The site on this Asp23/Gls24 family envelope stress response protein from Coprothermobacter posed a problem of mixed charge. Acidic and basic side chains lay among aromatic and aliphatic ones across its strands and loops, so an antibody Fv had to accommodate both signs of charge on one surface. All structures and outcomes here were computed with a structural model and, although plausible, have not been verified by experiment.

Target sequence: MKIRIKAKAIAQYLSKVIKSCYGITSVPKSSLKDYASGLVGLYAYDEGVLVRIKDNVVYATVHVVVDPLSPIAAIVKNLRESLDYAFKKLLIKDYEVDVKIHVAKERA

Starting Fv: VH: DVQLVESGGGLVQPGGSRKLSCSASGFTVGDHQMHWVRQAPEKGLEWVAYILQGTNRAYYADTVKGRFTISRDDPKNTLFLQMTSLRSEDTAMYYCVRAERDDYGPIMEFWGQGTTLTVSS VL: DIVMTQATSSVPVTPGESVSISCRSSKSLLADDGVNRLYWFLQRPGQSPQLLIYRASNRASGVPDRFSGSGSGTAFTLTISRLEAEDVGVYYCMQDLRTPYTFGAGTKLELK

Here is the predicted structure of the unmutated complex.
Amino acid sequence: MKIRIKAKAIAQYLSKVIKSCYGITSVPKSSLKDYASGLVGLYAYDEGVLVRIKDNVVYATVHVVVDPLSPIAAIVKNLRESLDYAFKKLLIKDYEVDVKIHVAKERA
Amino acid sequence: DVQLVESGGGLVQPGGSRKLSCSASGFTVGDHQMHWVRQAPEKGLEWVAYILQGTNRAYYADTVKGRFTISRDDPKNTLFLQMTSLRSEDTAMYYCVRAERDDYGPIMEFWGQGTTLTVSS
Amino acid sequence: DIVMTQATSSVPVTPGESVSISCRSSKSLLADDGVNRLYWFLQRPGQSPQLLIYRASNRASGVPDRFSGSGSGTAFTLTISRLEAEDVGVYYCMQDLRTPYTFGAGTKLELK
Repeated sequence: MKIRIKAKAIAQYLSKVIKSCYGITSVPKSSLKDYASGLVGLYAYDEGVLVRIKDNVVYATVHVVVDPLSPIAAIVKNLRESLDYAFKKLLIKDYEVDVKIHVAKERA
Repeated sequence: DVQLVESGGGLVQPGGSRKLSCSASGFTVGDHQMHWVRQAPEKGLEWVAYILQGTNRAYYADTVKGRFTISRDDPKNTLFLQMTSLRSEDTAMYYCVRAERDDYGPIMEFWGQGTTLTVSS
Repeated sequence: DIVMTQATSSVPVTPGESVSISCRSSKSLLADDGVNRLYWFLQRPGQSPQLLIYRASNRASGVPDRFSGSGSGTAFTLTISRLEAEDVGVYYCMQDLRTPYTFGAGTKLELK
């Protein structure tokens, strides 16, 4: 029996991965809901992750919150490597990841 | 600034081979979906191929499949189109295109200036 | 393959007027996620194509608001209000719903 991986399940798995990555403070819930409000159909959404499948390619948009003083480039590199490994574990070869960085609103 | 500069065109005989280059500046080629699009003289535009961001996975138009290979060299920040078994109908201006991304997927937004390939005896 | 048809090949224009350019597709471009996968490009004489509109109605960065896109499914329109002399050139529609991505034949705007 075959069970196709759905965009929602991919989004849920990737959300867990990004929440465990070094330097990620949180994921934006309200901002992502605003982005997703105009989307319909096969598009799936879970905390910090938007997934779209087009032309048999998985397109993931990942929204993360970081501290203003963080080494953002290093955080993004580690995040991308973690996501590449996650797709490998899902046996998904045709994918792209776009990372959207949100800087935390803090006193400094 | 984002800049894409194609090179490697020129005159080639039918059945020959040629490798086109697209040198990128202001961004990292491997971070973007990249395309080749061509325009024959006094004709319209034809999509040729694209390569996925971060991987070597590529997709081709049927008219070039098996003859053309899109690739990139991350250290050189350069996209390539290796062409073999060239035909007169491959004569065109070849454009390198960088796709942008938003929550709705790729957008074929930034085009280079093009390089002309002429396949003639 | 999805065929893109621009029925009008050339339109003579005068600065200040409003102009509409049509594009039809042989199959619906409305993806399962509700997005119409259609572009409009302008190619000015001697230049590479410039993106004007993506996903049927979104203006690309830096494109003036006199350019607007509309339509859904199989029929799409690019409208230029208060046309300027620098708007002349060839306008192409393109679909990226599925490979091979395909272009219309183009509609040329020429000054009278």

Numbering runs sequentially along each chain. H: and L: mark the binder's heavy and light chains, and unprefixed residues belong to the target. Each candidate was made from, and compared with, the best design so far, called the incumbent.

## Candidate 1: H:Y59E

In CDR-H2, H:Y59 rested against V57 and hydrogen-bonded to D94. With glutamate there, predicted binding was far weaker. The complex could not be modelled reliably, perhaps because the substitution removed the ring from V57 and set a carboxylate beside acidic D94.

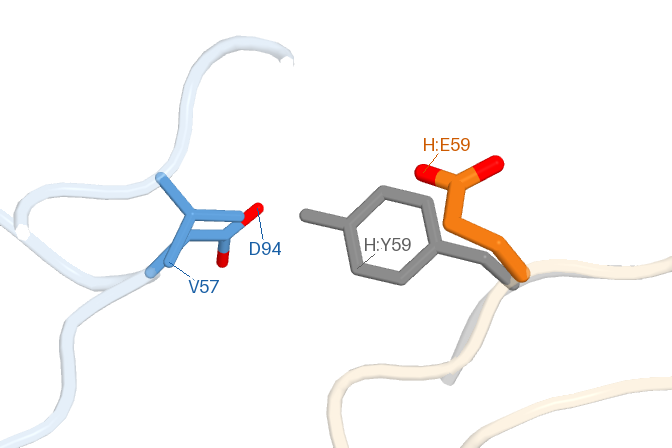
H:Y59E laid onto the incumbent's pose near V57 and D94, with the old side chain gray, the new one orange and target residues blue. Here and below, any dashes link polar atoms that lie close in one sampled model; the text counts only contacts that most of the models share.

## Candidate 2: H:R101F

H:R101 of CDR-H3 formed a salt bridge with E96, hydrogen-bonded to T61 and the A60 backbone, and lay against Y59 and D98. The phenylalanine variant was predicted to bind much worse, and its placement was uncertain. A ring with neither charge nor hydrogen-bond donors probably could not satisfy this polar patch.

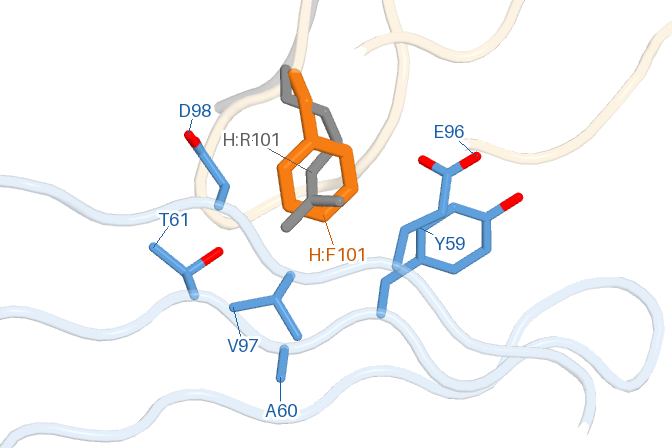
H:R101F laid onto the incumbent's pose near Y59, A60, T61, E96 and D98.

## Candidate 3: L:R37K

L:R37 in CDR-L1 leaned on K54 despite their shared positive charge. Its replacement by lysine was greatly inferior by the score and gave no dependable binding geometry. The contacts left this unexplained, although arginine's flat, delocalized guanidinium may tolerate a neighboring cation better than lysine's compact charge does.

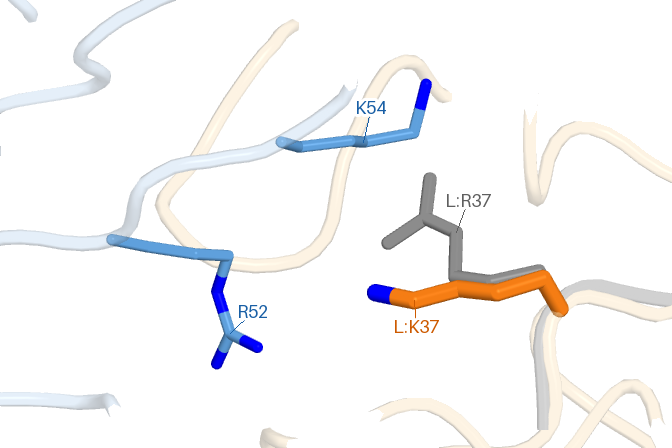
L:R37K laid onto the incumbent's pose near R52 and K54.

## Candidate 4: H:Q53R

H:Q53 in CDR-H2 lay against E96, bonded to it through a backbone hydrogen bond, and also hydrogen-bonded to the V97 backbone. Predicted binding was stronger with arginine, and this candidate became the incumbent.

H:R53 kept the E96 contacts but gave up the V97 bond and approached the like charge of R80, while H:Y104 lost contact with L39. Attraction to the acidic strand carrying E96 and D98 may have outweighed these costs.

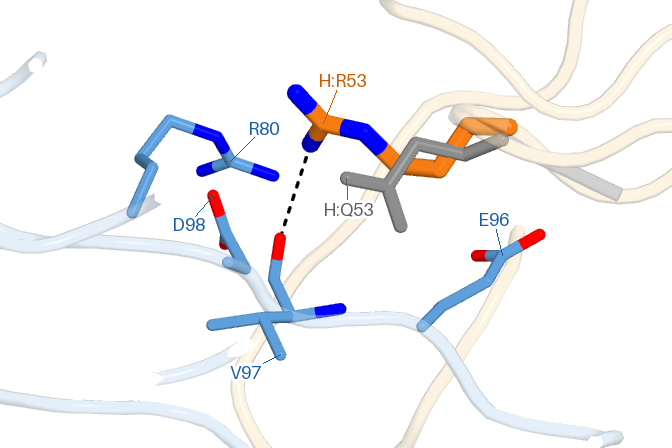
H:Q53R with R80, E96, V97 and D98.

## Candidate 5: L:Y101N

The CDR-L3 residue L:Y101 hydrogen-bonded to K54. Asparagine in its place was predicted to bind far worse. It only grazed K54, probably being too short to replace the tyrosine hydroxyl. L:R37 also shifted from K54 to R52, and H:D103 lost a backbone hydrogen bond with R52.

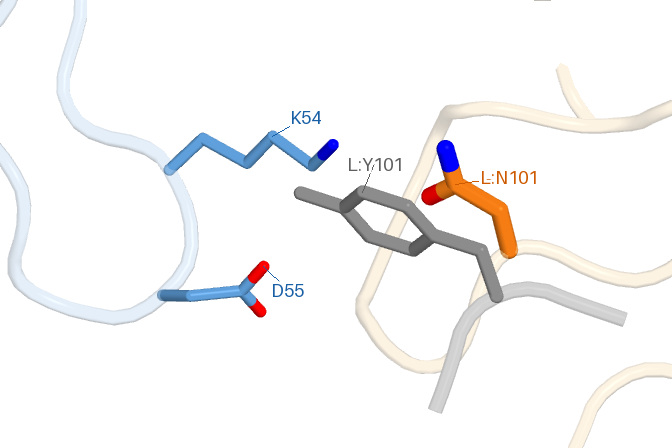
L:Y101N with K54 and D55.

## Candidate 6: H:Q33M

From CDR-H1, H:Q33 hydrogen-bonded to both Y59 and E96. By the score, the methionine variant was markedly inferior. Methionine, similar in length but lacking the amide, merely brushed these residues. A new backbone hydrogen bond between H:Y104 and R52 apparently did not make up for the lost polar contacts.

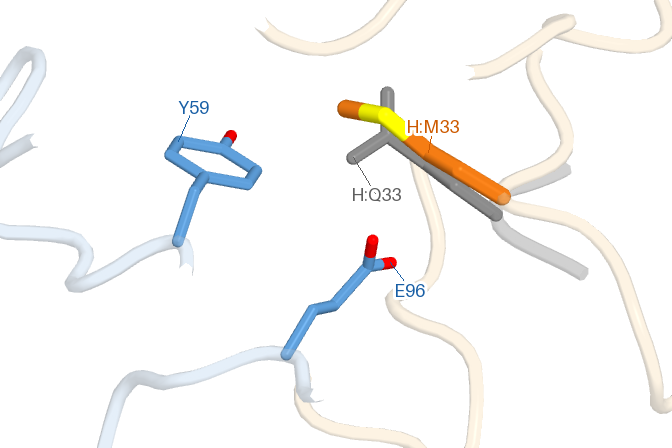
H:Q33M with Y59 and E96.

## Candidate 7: H:Q33H

Histidine next replaced the same glutamine, the hydrogen-bond partner of Y59 and E96. Predicted binding was much weaker, and the model found no trustworthy arrangement. Histidine can donate and accept hydrogen bonds, but its rigid ring probably could not position them as the flexible amide had.

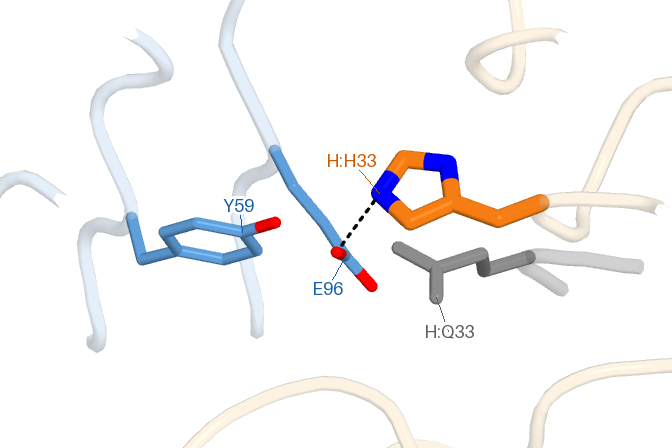
H:Q33H with Y59 and E96.

## Candidate 8: H:Q33R

This substitution exchanged the amide bridging Y59 and E96 for a guanidinium. The candidate was predicted to bind far worse and could not be placed with confidence. Arginine might have been too long, or its charge too near H:R101, which already paired with E96. Together, the substitutions here suggested a need for both glutamine's shape and its neutral polarity.

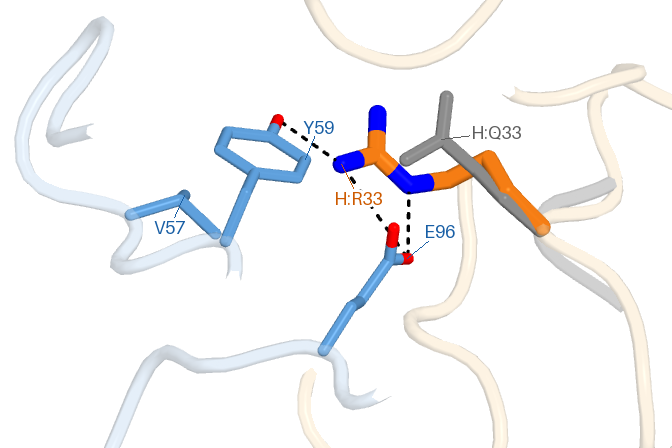
H:Q33R with V57, Y59 and E96.

## Candidate 9: L:Y101Q

The tyrosine that hydrogen-bonded to K54 was changed to glutamine. The result was far inferior by the score. L:Q101 made no lasting target contact, L:R37 left K54, and H:R57 left K93. Neither amide had replaced tyrosine, suggesting that the ring's reach and bulk mattered as well as polarity.

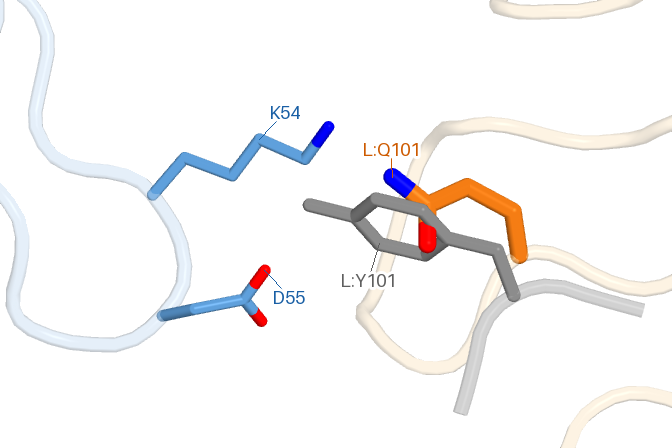
L:Y101Q with K54 and D55.

## Candidate 10: H:A99D

H:A99, at the base of CDR-H3, had no persistent contact with the target. With aspartate, predicted binding became far weaker.

H:D99 did not engage the target either, but contacts changed around it. H:Q33 lost its hydrogen bond to E96 and H:R57 left K93, although gains included an H:R53 salt bridge with E96 and an H:Y50 hydrogen bond to D55. A carboxylate in this probably confined position may have disturbed the surrounding loops.

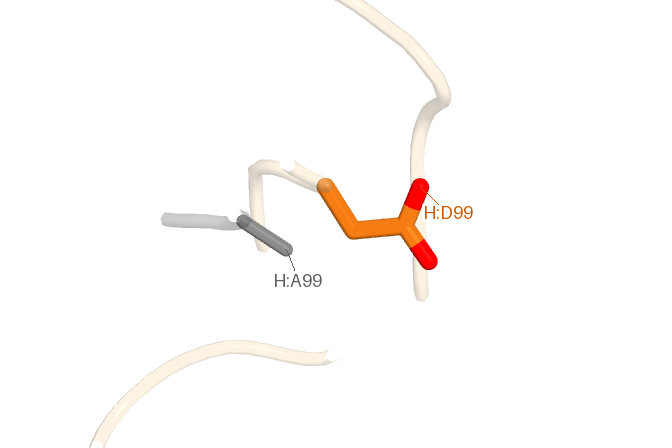
H:A99D, with no target residue close enough to be drawn.

## Candidate 11: H:Y50H

H:Y50 in CDR-H2 had hydrogen-bonded to D55 in the starting design, but in the incumbent it only skimmed D55, V57 and Y59. Histidine left predicted binding essentially unchanged, and the tyrosine was retained. H:H50 had no consistent target contact, so the light contacts it gave up had probably contributed little.

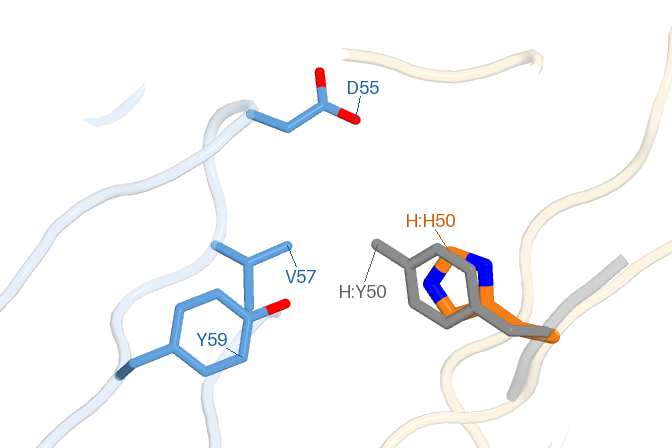
H:Y50H with D55, V57 and Y59.

## Candidate 12: H:R57L

H:R57 of CDR-H2 lay along K93 and formed a salt bridge with D94. Leucine made the candidate greatly inferior by the score and left the pose unresolved. A shorter, nonpolar side chain could not pair with D94, which was the likely cost.

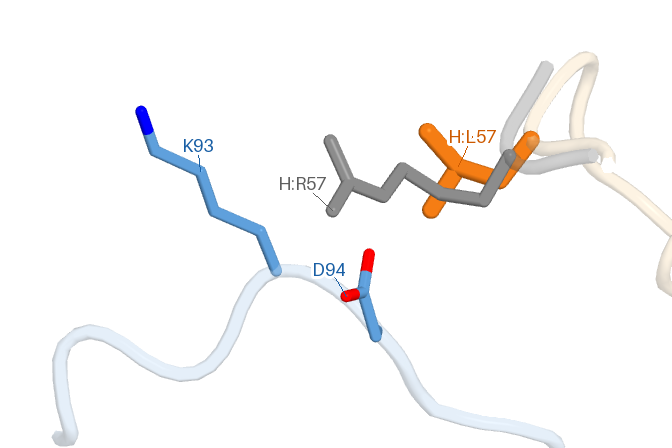
H:R57L with K93 and D94.

## Candidate 13: L:D33N

In CDR-L1, L:D33 sat against L42 and R52 and formed a salt bridge with the latter. The asparagine variant was predicted to bind much worse.

L:N33 made only glancing contact with G41 and R52. H:Y104 also lost R52, L:D96 lost its salt bridge with K54, and H:D103 shifted from L50 to Y35, while H:Y50 gained a bond to D55. Because asparagine nearly matches aspartate in shape, the missing charge was the probable cause.

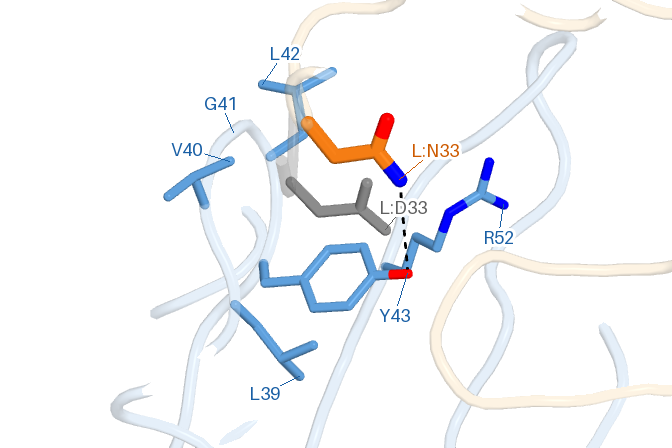
L:D33N with G41, L42, R52 and nearby residues.

## Candidate 14: L:A31N

L:A31, also in CDR-L1, made no sustained contact with the target. The asparagine variant was superior by the score and became the incumbent, carrying H:Q53R forward. L:N31 hydrogen-bonded to the backbone of I53. The small amide seemed to reach an available main-chain partner without adding charge between R52 and K54.

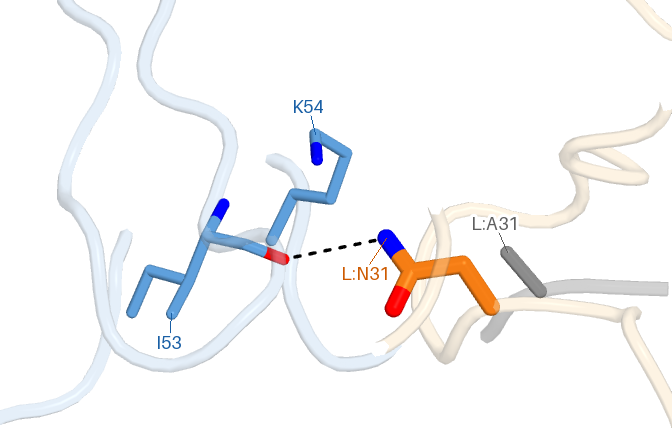
L:A31N with I53 and K54.

## Candidate 15: L:L97E

L:L97 in CDR-L3 touched K54 and D55 only lightly. Predicted binding was weaker with glutamate, and the incumbent stood.

L:E97 grazed D55 alone and formed no salt bridge with K54. The L:N31 bond to I53 and the H:P106 contact with K54 disappeared, although H:Y104 gained a backbone hydrogen bond with R52. Repulsion from D55, or loss of leucine's support for neighboring loops, might have been responsible.

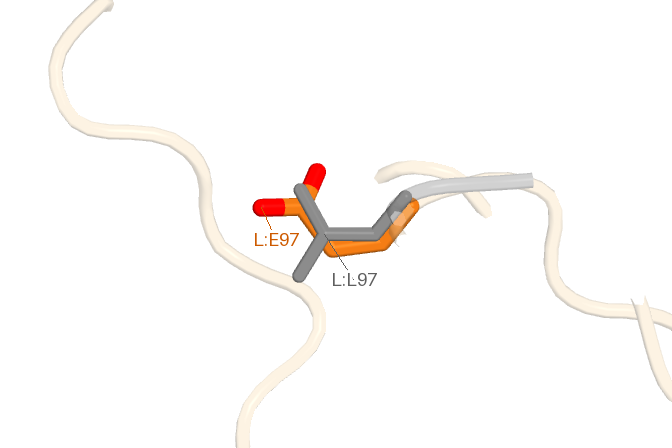
L:L97E, with no target residue close enough to be drawn.

## What the predictions favored

The best design combined H:Q53R and L:A31N. It was predicted to bind far better than the starting Fv, with a moderately confident interface in which H:R53 also formed a salt bridge with D98.

Final Fv: VH: DVQLVESGGGLVQPGGSRKLSCSASGFTVGDHQMHWVRQAPEKGLEWVAYILRGTNRAYYADTVKGRFTISRDDPKNTLFLQMTSLRSEDTAMYYCVRAERDDYGPIMEFWGQGTTLTVSS VL: DIVMTQATSSVPVTPGESVSISCRSSKSLLNDDGVNRLYWFLQRPGQSPQLLIYRASNRASGVPDRFSGSGSGTAFTLTISRLEAEDVGVYYCMQDLRTPYTFGAGTKLELK

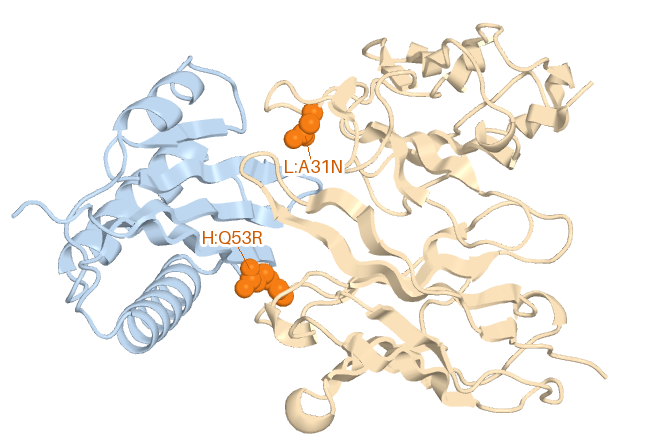
The final complex, with the target pale blue, the binder pale orange and the side chains that differ from the start as orange spheres.

Along the acidic strand bearing D94, E96 and D98, the predictions favored arginines at H:53, H:57 and H:101, supported by glutamine at H:33 and tyrosine at H:59. Around basic R52 and K54, they favored a carboxylate at L:33, tyrosine at L:101, arginine over lysine at L:37, and a small amide at L:31 to meet the I53 backbone. H:50 tolerated histidine.

They disfavored removing paired charges, replacing the hydrogen-bonding tyrosines or H:Q33, and introducing acids near D94 or D55 or at the base of CDR-H3. The modelled site called for complementary charge together with side chains of the length and shape needed to reach their partners.